How does a small protein grip a surface where greasy side chains lie among charged ones? Nonpolar groups favor burial, while charges pay to leave water unless they find partners. That is the problem posed by UPF0235 protein F2790_03570 from Actinomycetes, at a site where a largely hydrophobic helix meets strands bearing arginines. Nothing here is measured: all structures and binding effects are computational predictions.

The target: MPRTSLLTTNPESLGTSPASAVRITVHVHPGSKSPGVGGSYDGQLIVRVRERAVDGSATDAVTASLATAFSVTQRSVVCIRGAISRTKTFEIEGDDITLGAALAQLLQ

Our starting minibinder, 77 residues long: QKFEESDIDFSIFGRLVKSLREALKEGNPKKAKEILEVLFPFFRVMASFLSKEELKRIKKLLKPLVKEYKKLIKENQ

Computed backbone of the complex, before any changes:
Amino acid sequence: MPRTSLLTTNPESLGTSPASAVRITVHVHPGSKSPGVGGSYDGQLIVRVRERAVDGSATDAVTASLATAFSVTQRSVVCIRGAISRTKTFEIEGDDITLGAALAQLLQ
Amino acid sequence: QKFEESDIDFSIFGRLVKSLREALKEGNPKKAKEILEVLFPFFRVMASFLSKEELKRIKKLLKPLVKEYKKLIKENQ
Repeated sequence: MPRTSLLTTNPESLGTSPASAVRITVHVHPGSKSPGVGGSYDGQLIVRVRERAVDGSATDAVTASLATAFSVTQRSVVCIRGAISRTKTFEIEGDDITLGAALAQLLQ
Repeated sequence: QKFEESDIDFSIFGRLVKSLREALKEGNPKKAKEILEVLFPFFRVMASFLSKEELKRIKKLLKPLVKEYKKLIKENQ
């Protein structure tokens, strides 16, 4: 695995990194007939996607689903770990309290 | 070591705790209440996935903050 992650390769193009980005770990259910975001598995938010989880299309689908679920832009949602794994870690840009409230509701 | 140092699981919990400490230091009961209203439901959901030891550590972390909050709202009445 390369140490230089493409997910964080452009901090200079964004100027200073936002202080309000938070990390959220998700558990992806690929090939789902019922796509959506919600529930928890082992402390991880469940994201169900129609795509298979072995390529970048599943990561893109999860990114889009998270952006919708947290009411943020897709640019605010970046996969930083697990691009080809069912366990993925995302950074989400936004207000801590707002993101926390959304996450608490979604984990139920 | 601290909760928020886990790479993947509890980043937002750690940031909310930091924000709560800041609101308490500033003497801002409205913001502290808002943060607690997110922290406790989040902790409740996560509690079913945590070990007994992890639960004790989180409770030990939160207890003095809740005590400071109660003191703050008492002083503002």

The binder's opening loop lies near target R23 and R81. Its first helix meets target V22 and the helical stretch from D96 to G100, and its second follows that target helix to Q108 and reaches G43. Edits always refer to the binder, and each design is compared with the incumbent, the best so far.

May I ask whether L16N is bad news for binding?

Prediction: Yes, very bad news. In the binder's first helix, L16 rests against target D96 and I97; with asparagine, no reliable bound arrangement emerges. A polar amide is probably a poor cover for the nonpolar I97. We keep the starting design.

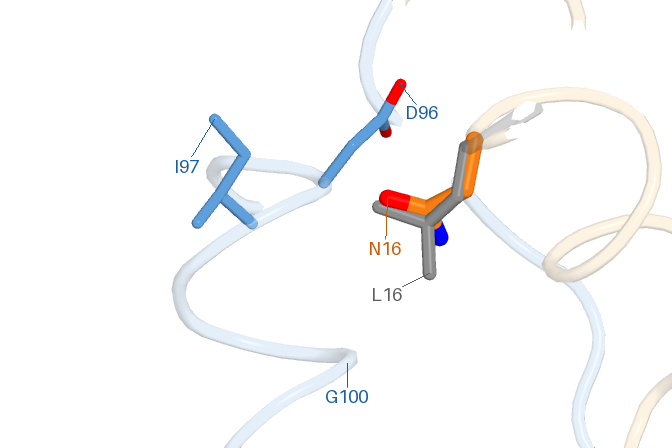
L16N overlaid on the earlier pose, with the old side chain gray, the new one orange and target D96, I97 and G100 blue. These views use one predicted model apiece and draw its polar contacts as dashes; some don't hold up in repeat predictions, and the text doesn't count them.

What follows for binding from L16H?

Prediction: Decline, and a large one. Again the binder cannot be placed with confidence. Histidine is bulkier than asparagine but still polar, so both results suggest a need for leucine's greasiness or shape. L16 stays.

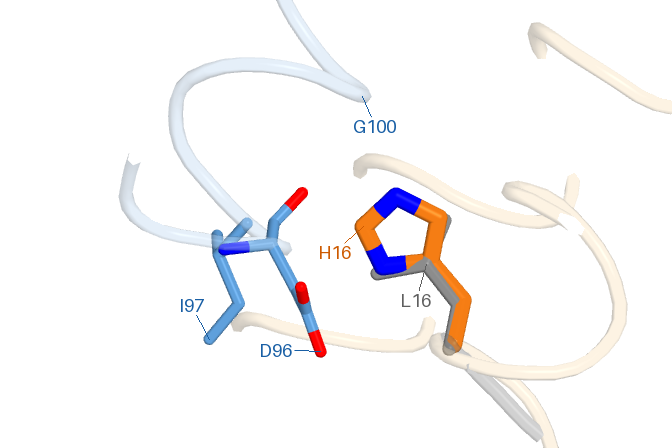
L16H overlaid on the earlier pose, beside target D96, I97 and G100.

Excuse the basic question, but what does S11T+E34I do to affinity?

Prediction: Leaves it about the same. Binder loop residue S11 leans on target R23 and hydrogen-bonds to its backbone, whereas threonine only grazes it in a shifted pose. In the second helix, either residue at 34 just brushes target I97. The serine's bond seems dispensable, but neither edit is kept.

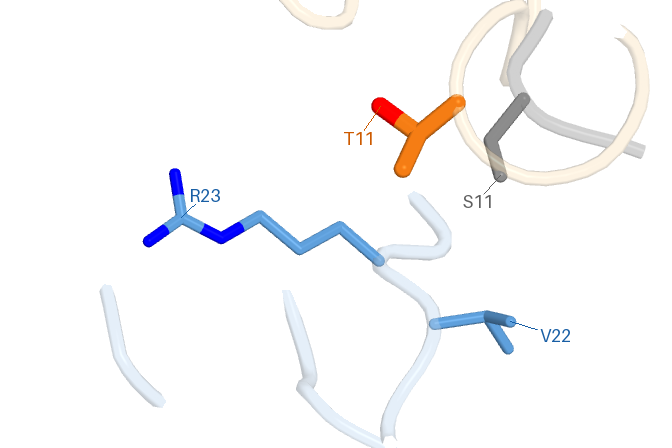
S11T beside target V22 and R23.

Would R15G hurt how this binder sticks?

Prediction: Yes, it should hurt. From the binder's first helix, R15 forms a salt bridge with target D96, hydrogen-bonds to the A19 backbone and touches S20 and V22. With glycine, the docking becomes uncertain. Losing that long charged arm could explain it, as could a floppier helix. Arginine stays.

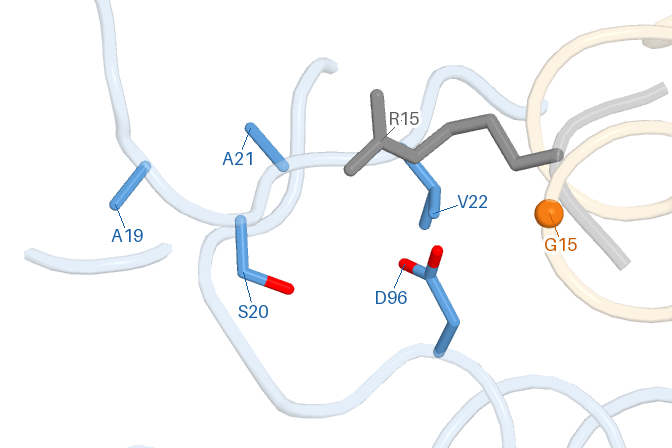
R15G with target A19, S20, V22 and D96.

Is I8E bad news for binding?

Prediction: No, it is good news. Binder I8, in the loop, lies against target T25 and T89; glutamate finds no lasting partner. The pose shifts, however, and binder F10 now lies against target R23, with a hydrogen bond between their backbones. Binder S11 loses its own bond there, and R15 loses some packing. The gain may come from a loop that settles differently once position 8 prefers water. This design becomes the incumbent.

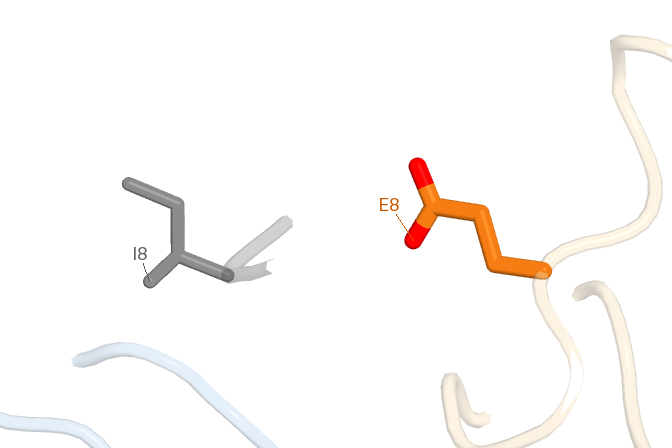
I8E, with the old binder overlaid on the new pose.

What verdict describes the binding effect of E34Q+F49Y?

Prediction: None, essentially. Along the binder's second helix, position 34 lets go of target I97, and V45 of target Q108. Tyrosine keeps phenylalanine's contact with target D42 and G43 and hydrogen-bonds to S40. Gains and losses may cancel, and the incumbent stands.

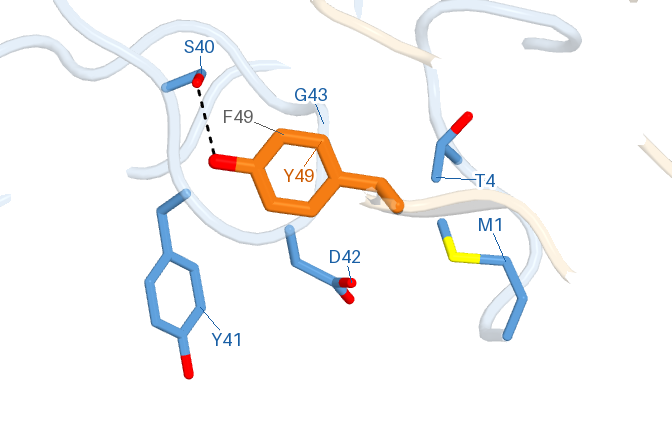
F49Y near target S40, D42 and G43, with the old binder overlaid on the new pose.

What does I73V do to affinity?

Prediction: Leaves it much as it is. Neither side chain holds on to the target from this spot in the binder's third helix, so trimming one carbon plausibly matters little. The edit is set aside.

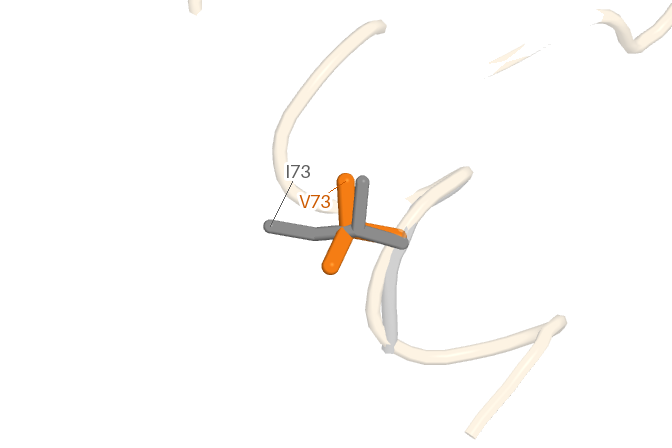
I73V, with the old binder overlaid on the new pose.

Would I12Y+F49T hurt the binder's grip?

Prediction: Yes, badly. Binder I12, in the first helix, nestles among target V22, I24, L99, G100 and L103, while binder F49 covers target S40, D42 and G43. The variant has no dependable pose. Tyrosine may crowd the hydrophobic hollow, and threonine may be too short to replace a ring, but we cannot divide the blame. Both are dropped.

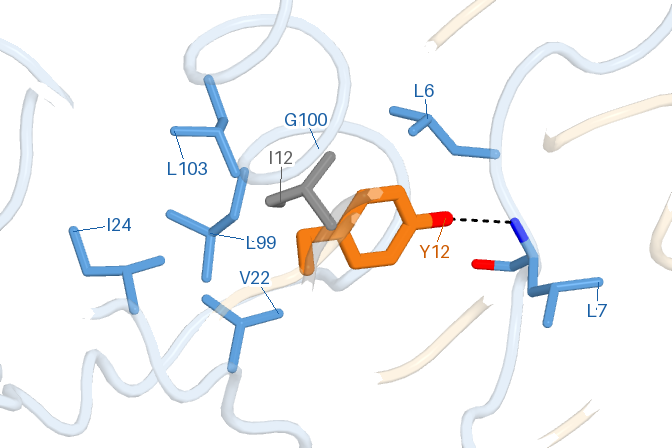
I12Y among target V22, I24, L99, G100 and L103.

May I ask if I12D+V38T spells trouble for binding?

Prediction: Yes, serious trouble. No convincing complex remains. Aspartate would put a charge in the greasy hollow that isoleucine fills, and threonine would bring a hydroxyl where the second helix's V38 presses on target G100 and A101. Either could make burial costly, and neither is kept.

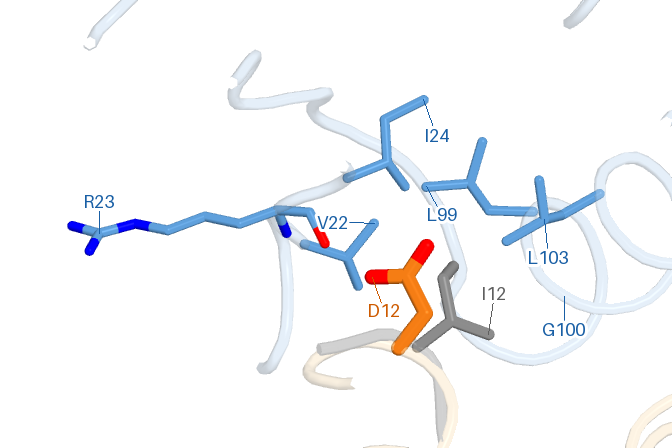
I12D overlaid on the earlier pose, among target V22, I24, L99 and L103.

What is the binding consequence of E22K?

Prediction: None to speak of. The pose moves, but this position in the binder's first helix has no stable target partner with either charge, which probably explains the tolerance. The incumbent remains.

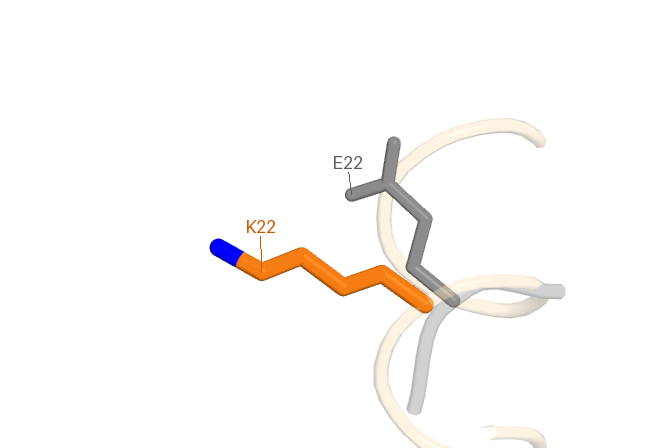
E22K, with no target residue near enough to draw.

Another basic question: what does F10I+I12L do to affinity?

Prediction: Reduces it. Binder position 10 still touches target R23 but loses the backbone hydrogen bond. Leucine at 12 gives up target I24 and L99 and picks up D96. As the pose shifts, binder R15 gains a salt bridge to target D96, but binder S19 loses its hydrogen bond there and the second helix sheds some packing. Altered shape at either edited position could be responsible. Both are discarded.

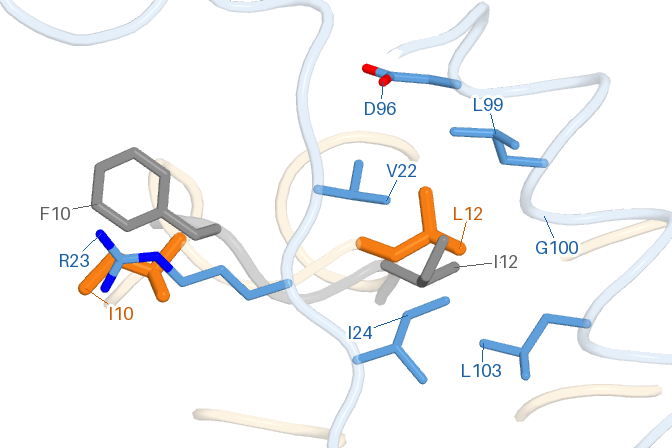
F10I+I12L with target V22, R23, I24, D96 and L99.

Would P41A+F42M hurt how the binder sticks?

Prediction: No, it should help, actually. In the binder's second helix, alanine just reaches target A104, where proline makes no lasting contact. Methionine rests on target G100, replacing phenylalanine's contacts with L103, A104 and L107. Contacts alone do not explain the gain. Removing proline may steady the helix, or flexible methionine may ease the fit. Both edits join I8E in the incumbent.

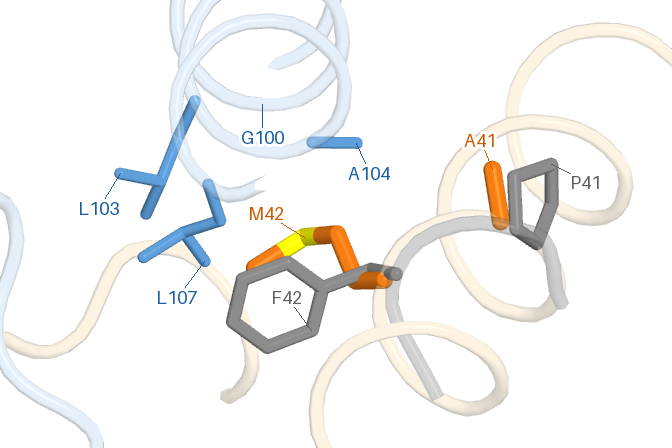
P41A+F42M facing target G100, L103, A104 and L107.

Is E34I+V45L bad news for binding?

Prediction: Yes, it is. Binder E34 lies against target I97, which isoleucine only skims. Farther along the second helix, V45 meets target L107 and Q108; leucine trades L107 for A104. The larger residue may displace the helix, and the earlier tolerance of E34I points toward V45L, though neither is tested alone. We keep the incumbent.

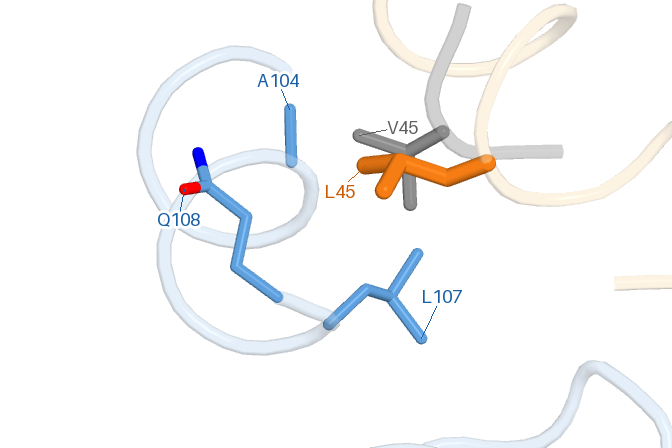
V45L beside target A104, L107 and Q108.

What verdict sums up the binding effect of I12L alone?

Prediction: None, near enough. Leucine retains target V22 and L99, exchanging I24 and L103 for D96 and G100. The hollow apparently accepts another aliphatic residue of equal size. That casts suspicion on F10I in the earlier pair, although the incumbent has since changed. I12 stays.

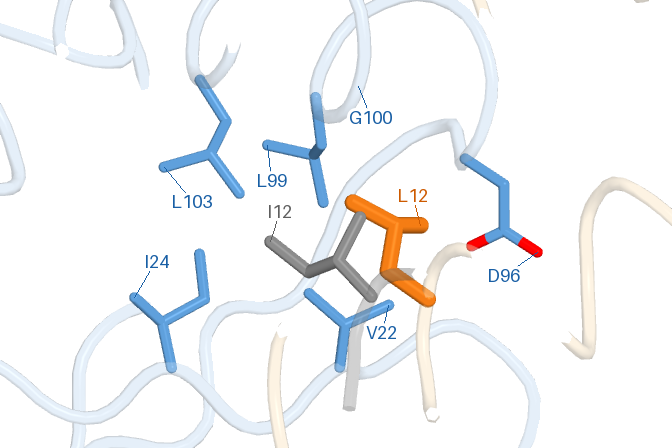
I12L among target V22, I24, D96, L99, G100 and L103.

And what does D7E+F10L do to affinity?

Prediction: Leaves it roughly unchanged. Neither acid at binder loop position 7 has a persistent partner here. Leucine at 10 loses hold of target R23, backbone bond included, while binder I12 and M46 regain target G100 and G43 respectively. That bond therefore seems inessential, perhaps because packing elsewhere compensates. Neither edit is adopted.

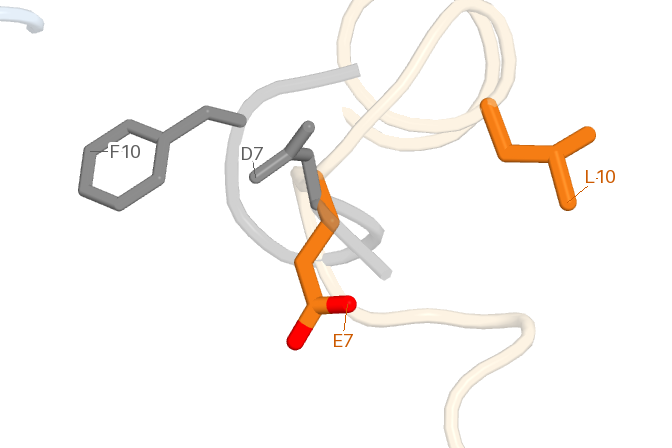
D7E+F10L, with the old binder overlaid on the new pose.

Would F43E+I73V hurt the binder's hold?

Prediction: No, it should help. Neither position, in the second and third helices respectively, engages the target steadily before or after. The pose shifts and binder M42 leaves target G100, which does not explain a gain. Since I73V alone is neutral in an earlier incumbent, F43E is the likelier contributor, perhaps through the binder's own packing or charge. Both are carried forward.

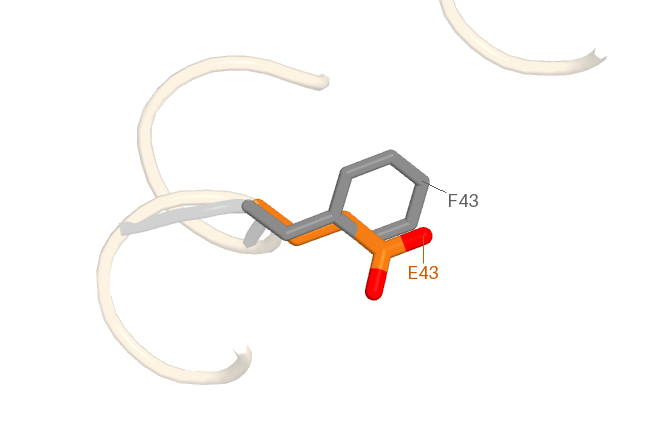
F43E, with no target residue near enough to draw.

May I ask whether K30P+P64E is bad news for binding?

Prediction: No, neither good nor bad. A proline enters the binder's second helix and another leaves its third, with no sustained target contact at either site. Binder I12 slips off target I24 at no evident cost. The incumbent stands.

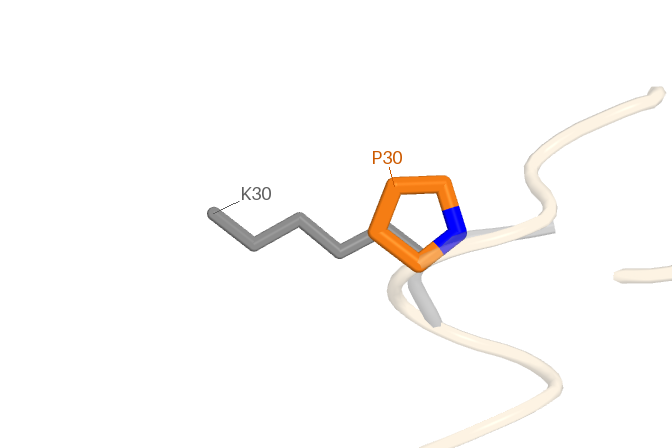
K30P, with the old binder overlaid on the new pose.

The best design overall carries I8E+P41A+F42M+F43E+I73V. It is predicted to be far better than the start, with a confidently modelled interface.

Its sequence: QKFEESDEDFSIFGRLVKSLREALKEGNPKKAKEILEVLFAMERVMASFLSKEELKRIKKLLKPLVKEYKKLVKENQ

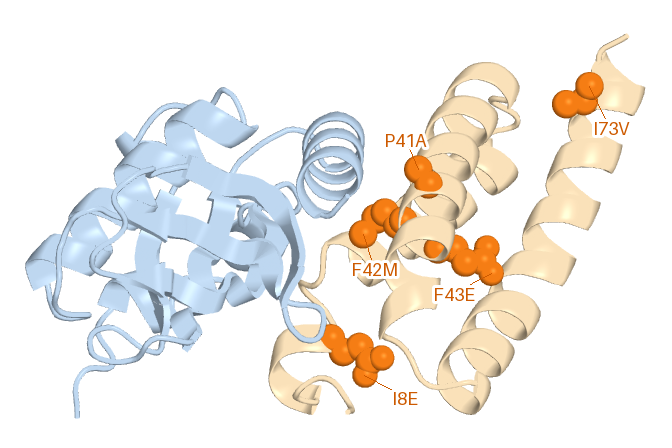
The final complex, with the target pale blue, the binder pale orange and side chains changed from the start as orange spheres.

So what does this target want? The predictions favor a nonpolar center: isoleucine or leucine at binder 12 for the hollow beside target V22, and leucine at 16 against target I97. The best model extends this along the second helix, with binder I35 on target I97, V38 on target G100 and A101, V45 on target L107, and an aromatic ring at 49 near target S40 and G43.

At the rim, they favor arginine over glycine at binder 15, bonding to the target's A19 backbone. The final model also pairs binder D7 with target R23 and R81, binder S19 with target D96, and the backbones of binder F10 and target R23. Outside the firm contacts, they favor glutamate at binder 8 and, as pairs, A41 with M42 and E43 with V73.

They disfavor polar residues at binder 16 and, on the evidence of paired edits only, tyrosine or aspartate at 12, threonine at 38 or 49, isoleucine at 10 and leucine at 45. The route the predictions favor preserves the snug hydrophobic center while varying the residues around it, including those that hardly meet the target.